# A nanobody against a Pseudomonas tetratricopeptide repeat protein

The target was a tetratricopeptide repeat protein from Pseudomonas, possibly a single domain of it.

Target sequence: MRFLLVLLVAGSMVGCTRWSMNHHLNSAYRAYDQGNCEAVMLELSEVDRESRNRPYIWPQTAMMRGLCLERTKFYLDAGQTYQWIINEFPKSEWAYRAKARIETLRILKFIPGPANNQAITTLPGTI

Starting nanobody, numbered sequentially along the chain: QVQLVESGGGVVQTGDSLMLSCTVSGHTFKSLNSGWFRQTPRKQREFVAAIRGLGGKTIYGNSVKGRFTVSRDNAKNMVYLRMNSLKPEDTAVYFCAVARFPFLPVTEPDVYDYWGQGTQVTVSS

Predicted structure:
């Protein structure tokens, strides 16, 4: 993290937004480690604003948002956030984690599950 | 590749109603934030209304709240703006816009990734 020298390069638009994004992202991680999801959501709003042209960061920040929504018991919103990660970044590590979180929320009945949206390929397991 | 096509603009009288439509193609519609903005020649682009992709919450500009309704049809990939009780000051080019990332402020034009060409609405006194 190179905040000091980047701060002194005032007026460089290409460097300012990346530095500011990284600053807020690090602050979000610190707030998350402290259990302060209100601060996480505030810091993530700044990251989101500054990551518009950096889609590679989106599943990461969305995962942290989803975890905080879940921790604060906004389960429908958390599930929608996890589903978005799965839909838009299906091959990412975050999609794998998001699938696990959604399934747990459905099993615990915190969010509605499709009755059987998995196409369980029903082998003749009922002989 | 997201593409937007507006329709439904025209010339109407004060007090009339009009419905604008926006067809959104090329992406999963239900996850996009959708917004309506308007532009007159003398003013900056003004936020009119938006509907969030996640959760479907609607937000309205102060000048149109109570008169305009934004809605969507996910099956048709359409966003609508129903404009009631139209006034001459509603005369503008109306633009549909969408944003891919769902957690950005919907009232800010700079957060929208794709824009339609605009449709003219003219309200005669």
């Amino acid at each position: 993290m190179r905040f000091l020298l980047v701060l002194l390069v005032a007026g460089s638009m290409v460097g300012c937004t990346r530095w500011s994004m990284n600053h807020h992202l690090n602050s979000a991680y610190r707030a998350y480690d402290q259990g302060n999801c209100e601060a996480v959501m505030l810091e993530l709003s700044e990251v989101d604003r500054e990551s518009r042209n950096r889609p590679y960061i989106w599943p990461q920040t969305a995962m942290m948002r989803g975890l905080c929504l879940e921790r604060t018991k906004f389960y429908l919103d958390a599930g929608q956030t996890y589903q978005w990660i799965i839909n838009e970044f299906p091959k990412s590590e975050w999609a794998y984690r998001a699938k696990a979180r959604i399934e747990t929320l459905r099993i615990l009945k915190f969010i509605p599950g499709p009755a059987n949206n998995q196409a369980i390929t029903t082998l003749p397991g009922t002989i | 590749q997201v593409q937007l096509v507006e329709s439904g603009g025209g010339v109407v009288q004060t007090g009339d109603s009009l419905m604008l439509s926006c067809t959104v193609s090329g992406h999963t519609f239900k996850s996009l934030n959708s917004g309506w903005f308007r532009q007159t020649p003398r003013k900056q682009r003004e936020f009119v209304a938006a509907i969030r992709g996640l959760g479907g919450k609607t937000i309205y500009g102060n000048s149109v709240k109570g008169r305009f309704t934004v809605s969507r049809d996910n099956a048709k990939n359409m966003v609508y703006l129903r404009m009631n009780s139209l006034k001459p000051e509603d005369t503008a080019v109306y633009f549909c816009a969408v944003a891919r990332f769902p957690f950005l402020p919907v009232t800010e034009p700079d957060v929208y990734d794709y824009w339609g060409q605009g449709t003219q609405v003219t309200v005669s006194s």

All structures and binding effects described here were computed, and none was measured.

## The base of CDR3

The first trial changed Y to T at position 112 of the binder, a CDR3 residue with no steady target contact. The modelled interface deteriorated sharply, and the complex could no longer be placed reliably. Lost contacts could not account for this, but the aromatic ring may have supported the loop's shape.

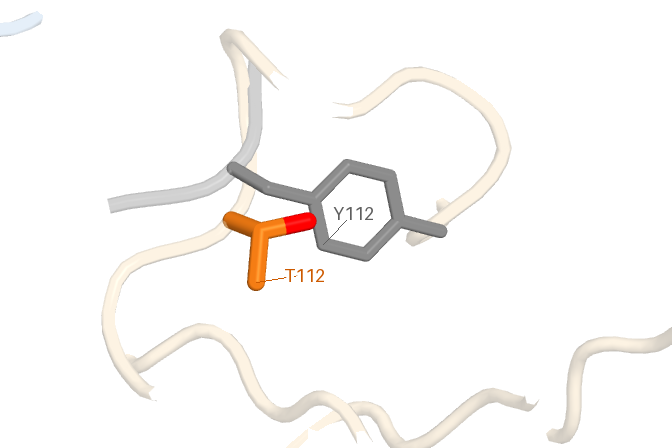
Y to T at position 112, with no target residue near enough to draw; close-ups show the old side chain in gray, the new in orange and target residues in blue. These views use one predicted model apiece and draw its polar contacts as dashes; only those that persist from model to model count as bonds in the text.

Trial 2, again made on the starting design, changed D to G at position 113. This aspartate also had no lasting contact with the target. The predicted effect was strongly negative, and no dependable pose emerged. Glycine frees the backbone, so it may have loosened the base of CDR3.

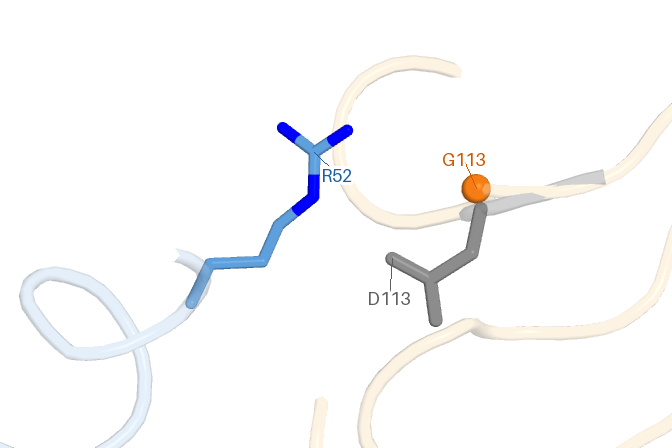
D to G at position 113, overlaid on the earlier pose, with target R52.

## Around target W84 and R52

Trial 3 changed L to F at position 54 in CDR2, where the leucine rested against target W84. Predicted affinity fell. The phenylalanine kept that contact and added target Q80, but the pose shifted, suggesting that the ring fitted this helical surface less well than leucine did.

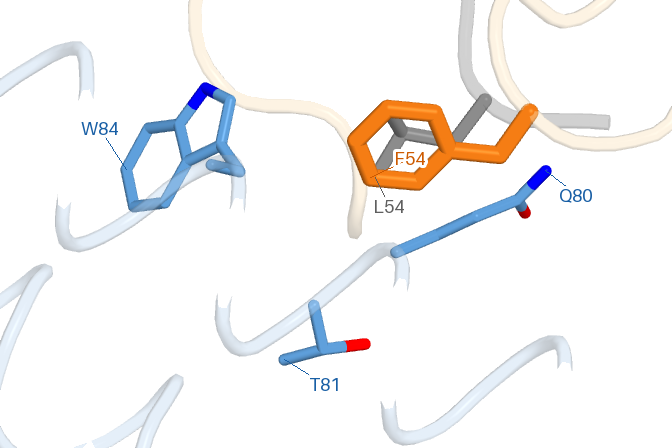
L to F at position 54, with target Q80, T81 and W84.

In trial 4, V to T at position 111 replaced a CDR3 residue that only grazed target R52. Predicted binding was improved, and the variant became the incumbent, the design on which further substitutions were made and against which they were judged. The pose shifted, yet threonine still only brushed R52, so the contacts left the gain unexplained. A hydroxyl may have suited this polar edge better than a methyl group.

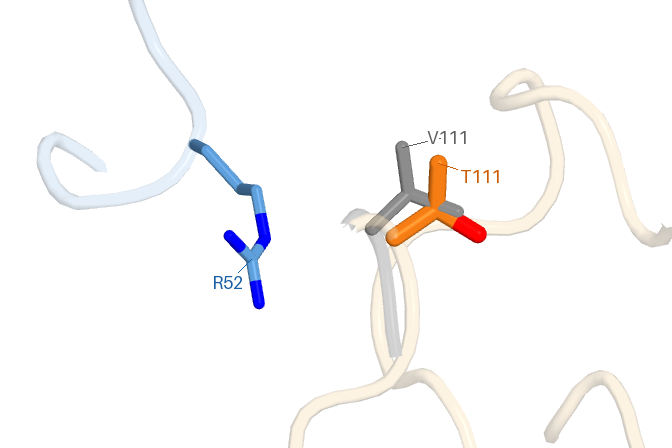
V to T at position 111, with target R52.

Trial 5 changed Y to F at position 112, where the tyrosine still lacked a steady partner on the target. Predicted binding was essentially unchanged, and the incumbent stayed. In a shifted pose, the backbone of binder F112 formed a hydrogen bond to target R52. Together with the threonine result, this suggested that the ring mattered and its hydroxyl did not.

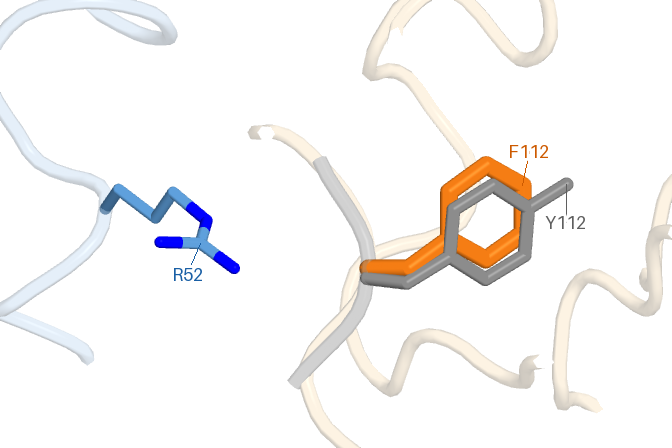
Y to F at position 112, with target R52.

Trial 6 combined G to M at position 55 in CDR2 with P to E at position 102 in CDR3. The glycine had skimmed target Q80, and the proline had lain against target W84. The pair was predicted to destabilize the complex. Methionine reached target Q80, T121 and L123, glutamate stayed on W84, and new contacts included a salt bridge from binder D113 to target R52. These additions may have been outweighed by placing a flexible, charged residue against the tryptophan, though neither substitution was tested alone.

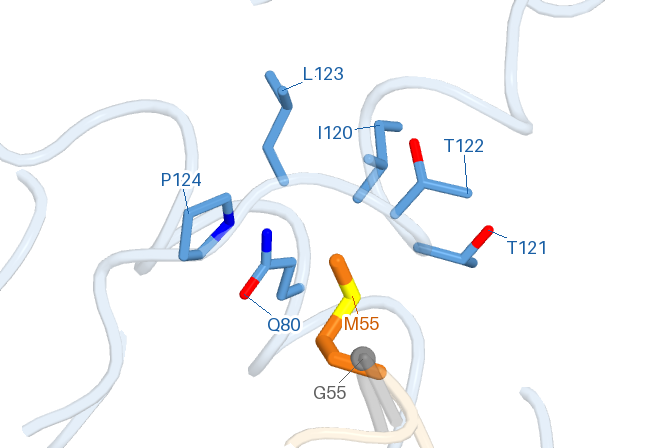
G to M at position 55, with the old binder overlaid on the new pose, beside target Q80, T121 and L123.

## The surface near target D48, W58 and Q80

Trial 7 made N to S at position 33 in CDR1 and F to N at position 101 in CDR3. Position 33 had no steady target contact, whereas binder F101 lay against target D48, W58 and W84. The modelled interface improved, and both substitutions entered the incumbent. Serine made no lasting contact, but the new asparagine hydrogen-bonded to D48 and stayed against W58. As the pose shifted, binder K30 met target N87, binder F103 met target A62, and binder E108 lost its salt bridge to target R49. An amide plausibly suited the D48 carboxylate better than a nonpolar ring, although the gain belonged to the pair.

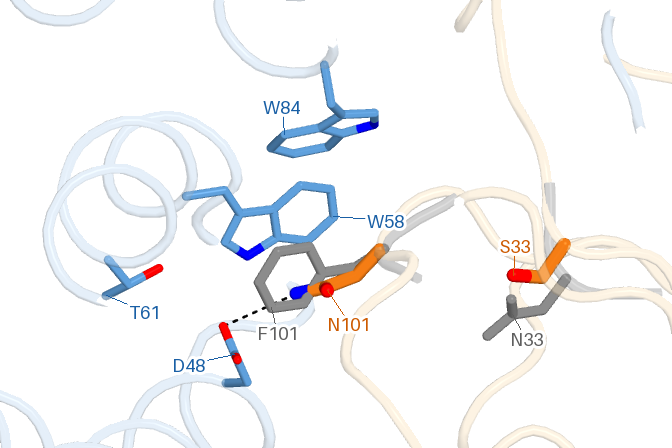
F to N at position 101, made with N to S at position 33, beside target D48, W58 and W84.

Trial 8 paired G to F at position 53 in CDR2 with N to V at position 101. The glycine had no regular partner, and the asparagine held target D48 and W58. Predicted affinity fell steeply. Phenylalanine settled on target Q80 and W84, while valine kept W58 but lost the hydrogen bond to D48. Binder F29 and K30 also let go of target F89 and N87, respectively. The missing bond, the added bulk or both could have been responsible.

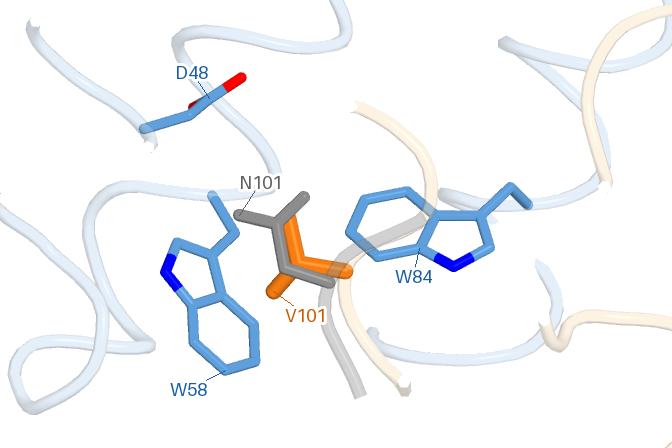
N to V at position 101, with target D48, W58 and W84.

Trial 9 changed L to S at position 32, which had no steady contact, and G to S at position 55, which lightly touched target Q80. The predicted effect was negative. Neither serine engaged the target, and the pose moved toward contacts with target R49 while breaking the hydrogen bonds from binder N101 to target D48 and binder K30 to target N87. Either substitution might have reshaped its loop enough to cause this.

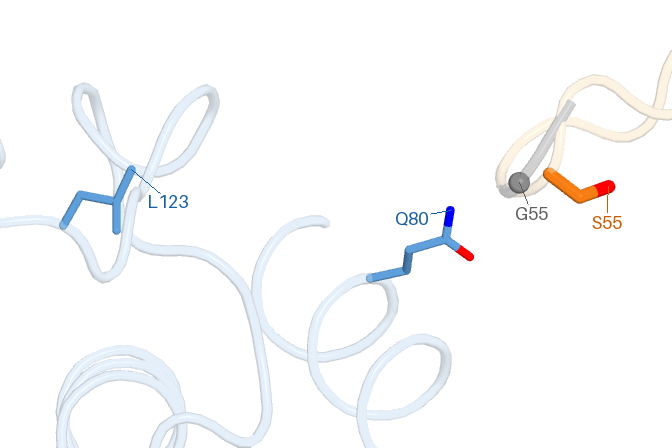
G to S at position 55, with target Q80 and L123.

## CDR1, CDR2 and the helix bearing target W84

In trial 10, S to M at position 34 altered a CDR1 residue that did not steadily touch the target. The predicted effect was neutral, and the substitution was not kept. Methionine found no partner either, and binder K30 ceased to lie against target N87 at no evident cost.

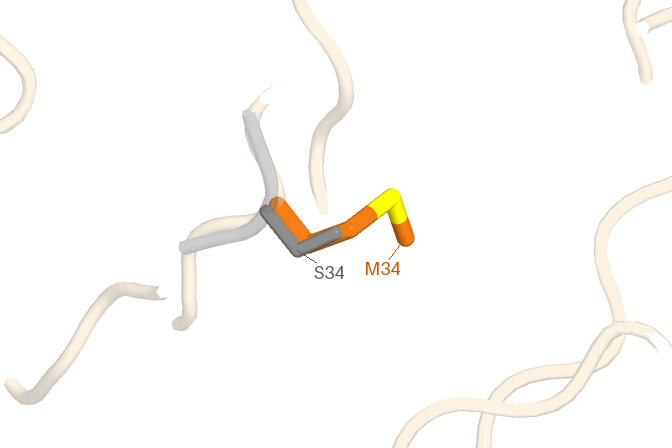
S to M at position 34, with no target residue near enough to draw.

Trial 11 introduced G to V at position 53 and P to S at position 109 in CDR3. Neither old residue had a steady target contact. Predicted affinity rose, and the double variant became the incumbent. Valine just reached target W84 and serine stayed clear, but the pose shifted and CDR1 engaged differently. Binder H27 hydrogen-bonded to target E88, and binder S31 met target N87 and formed a backbone hydrogen bond to W84. Binder F29 left target W58, E88 and F89. The benefit therefore seemed indirect and could not be assigned to either substitution.

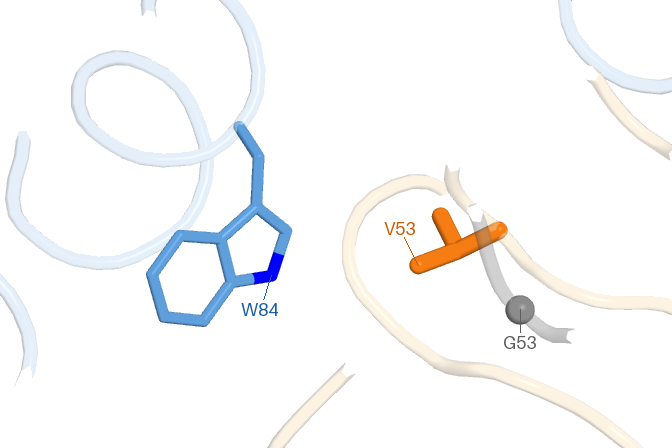
G to V at position 53, with target W84.

Trial 12 changed L to H at position 54, where leucine still sat on target W84. The modelled interface deteriorated greatly. Histidine touched target Q80 and W84, as phenylalanine had, and the pose moved again. Binder E108 gained salt bridges to target R49 and R52, but binder K30 and S31 came away from target N87, and binder R100 from target P55. The two results suggested that an aliphatic side chain fitted here better than a flat ring.

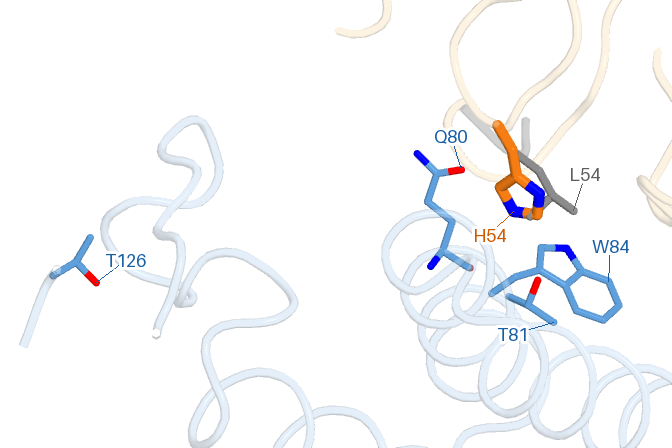
L to H at position 54, with target Q80, T81, W84 and T126.

Trial 13 combined G to M at position 55 with P to M at position 102. The glycine now grazed target Q80, P124 and T126, and the proline lay on W84. Predicted binding was greatly reduced. Binder M55 reached target D77 and made a backbone hydrogen bond to Q80, while binder M102 remained on W84. In the altered pose, binder L54 traded W84 for Q80, and CDR1 lost target N87. Since the new residue at 102 was uncharged this time, bulk at 55 or the loss of proline's rigidity offered a better explanation for both this trial and trial 6.

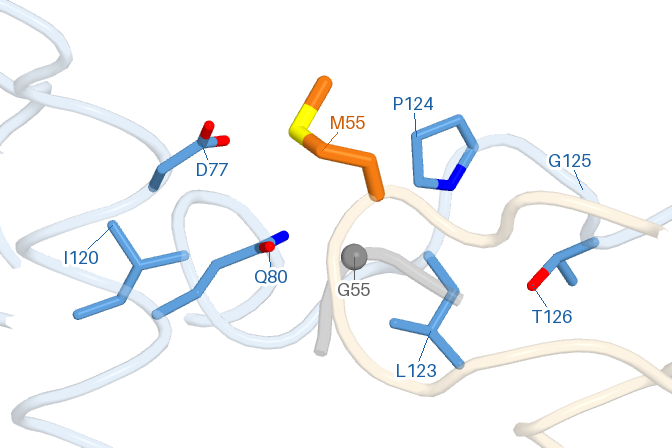
G to M at position 55, with target D77, Q80, P124 and T126.

Trial 14 made S to D at position 31 and P to Y at position 102. The serine lay against target N87 and E88, hydrogen-bonding to E88 and, through the backbone, to W84, which the proline also touched. The pair was predicted to destabilize the complex severely, leaving no trustworthy pose. Aspartate could have repelled E88, and tyrosine could have crowded W84, but their effects were not separable.

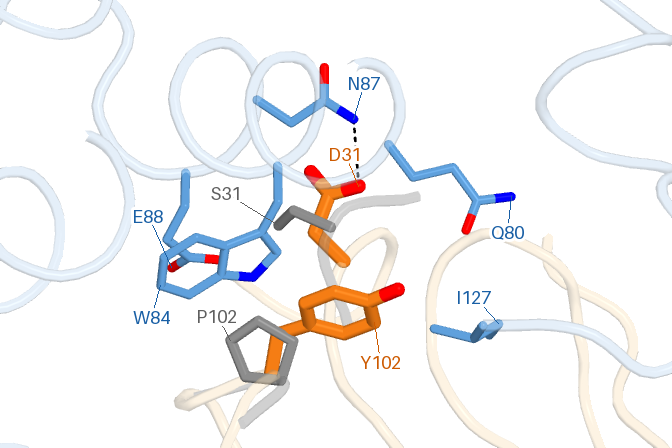
S to D at position 31 and P to Y at position 102, with target W84, N87 and E88.

Trial 15 changed only S to Y at position 31, the residue touching target W84, N87 and E88. Predicted affinity dropped sharply. Tyrosine retained just the N87 contact and neither hydrogen bond. The pose shifted, separating binder R100 from target P55 and binder F103 from target D48. The site appeared to need a side chain small enough to let the backbone approach the helix.

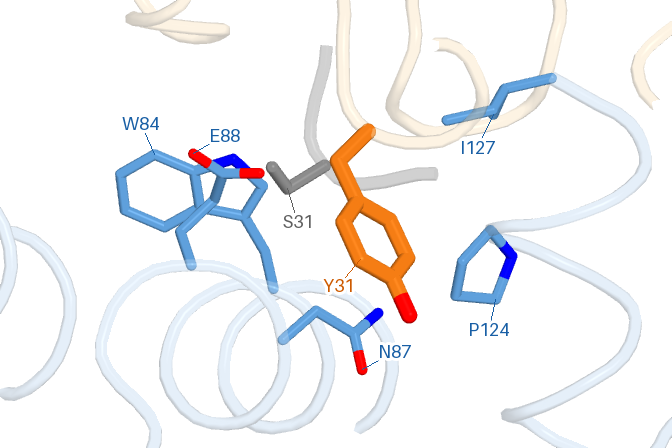
S to Y at position 31, with target W84, N87 and E88.

## The centre of CDR3 and the flanking loops

Trial 16 changed N to P at position 101 and F to V at position 103. The asparagine bonded to target D48 and touched W58, while the phenylalanine spanned target D48, A62, R65, T81 and W84. The predicted effect was heavily negative, and the binder had no reliable placement. Proline cannot donate a hydrogen bond, and valine was probably too small to cover that surface; either might have been enough.

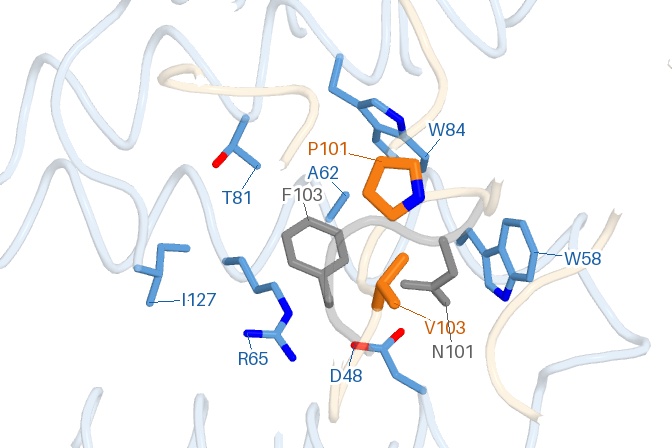
N to P at position 101 and F to V at position 103, overlaid on the earlier pose, with target D48, W58, A62, R65, T81 and W84.

Trial 17 changed L to E at position 104, where leucine lay across target D48, R49 and R52. Predicted binding was reduced. Glutamate formed a salt bridge with R52 and stayed against D48, but lost R49, and binder F103 slipped off D48. Repulsion from D48 and the loss of nonpolar packing probably outweighed the new ion pair.

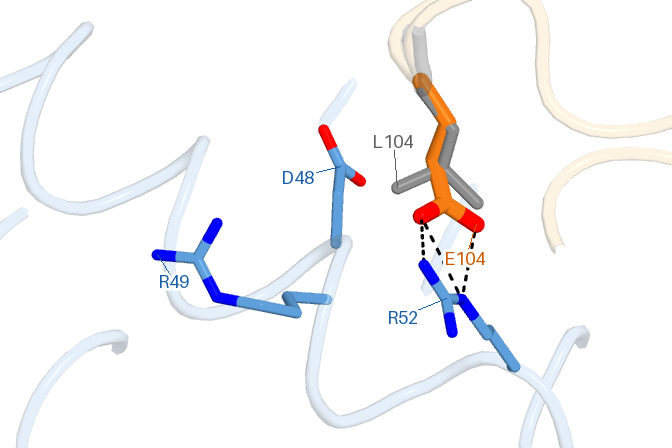
L to E at position 104, with target D48, R49 and R52.

Trial 18 combined T to G at position 28 in CDR1 with G to R at position 55. The threonine had brushed target N87, and the glycine target Q80, P124 and T126. The modelled interface deteriorated. Binder G28 had no steady contact, while the arginine reached target L76 and Q80 and formed a salt bridge with D77. The pose shifted, however, and the binder lost packing against target N87 and P55. The long side chain may have displaced the binder, though a looser CDR1 could also have contributed.

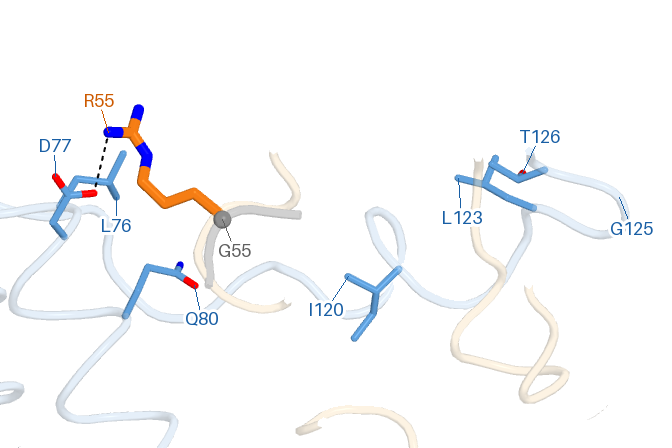
G to R at position 55, with target L76, D77 and Q80.

## What the predictions favored

The best design was the incumbent from trial 11. It carried N to S at position 33, G to V at position 53, F to N at position 101, P to S at position 109 and V to T at position 111. Its predicted binding was greatly improved over the start, and its interface was modelled with confidence.

Final sequence: QVQLVESGGGVVQTGDSLMLSCTVSGHTFKSLSSGWFRQTPRKQREFVAAIRVLGGKTIYGNSVKGRFTVSRDNAKNMVYLRMNSLKPEDTAVYFCAVARNPFLPVTESDTYDYWGQGTQVTVSS

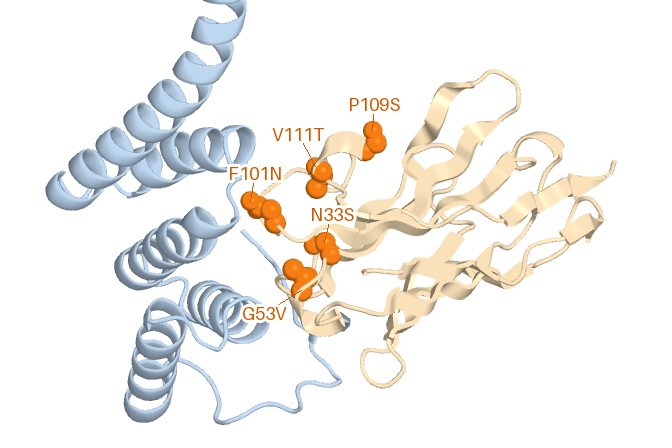
The final complex, with the target in pale blue, the binder in pale orange and side chains differing from the start as orange spheres.

The predictions favored a binder gathered around target W84, with aliphatic L54, rigid P102 and broad, aromatic F103 against it. Elsewhere in CDR3, they favored a hydrogen-bond donor at 101 for target D48 and a nonpolar residue at 104 across target D48, R49 and R52. Binder R100 lay on target P55 and W58 and formed a salt bridge with E88. In CDR1, binder H27, K30 and a small, polar S31 held target N87 and E88. The preferences at 101, 102 and 103 rested on paired substitutions, and positions 27, 30 and 100 were never varied.

At the margins, the predictions favored threonine at binder position 111, an aromatic ring at 112 and aspartate over glycine at 113. They disfavored rings at 54, bulk at 31 and glutamate at 104, and every variant that replaced G55 fared worse, though always with a second substitution. Extra contacts with target Q80 and new salt bridges to the target's arginines repeatedly accompanied weaker predicted binding, so the models gave no support for adding them at the expense of the fit around W84, D48 and E88.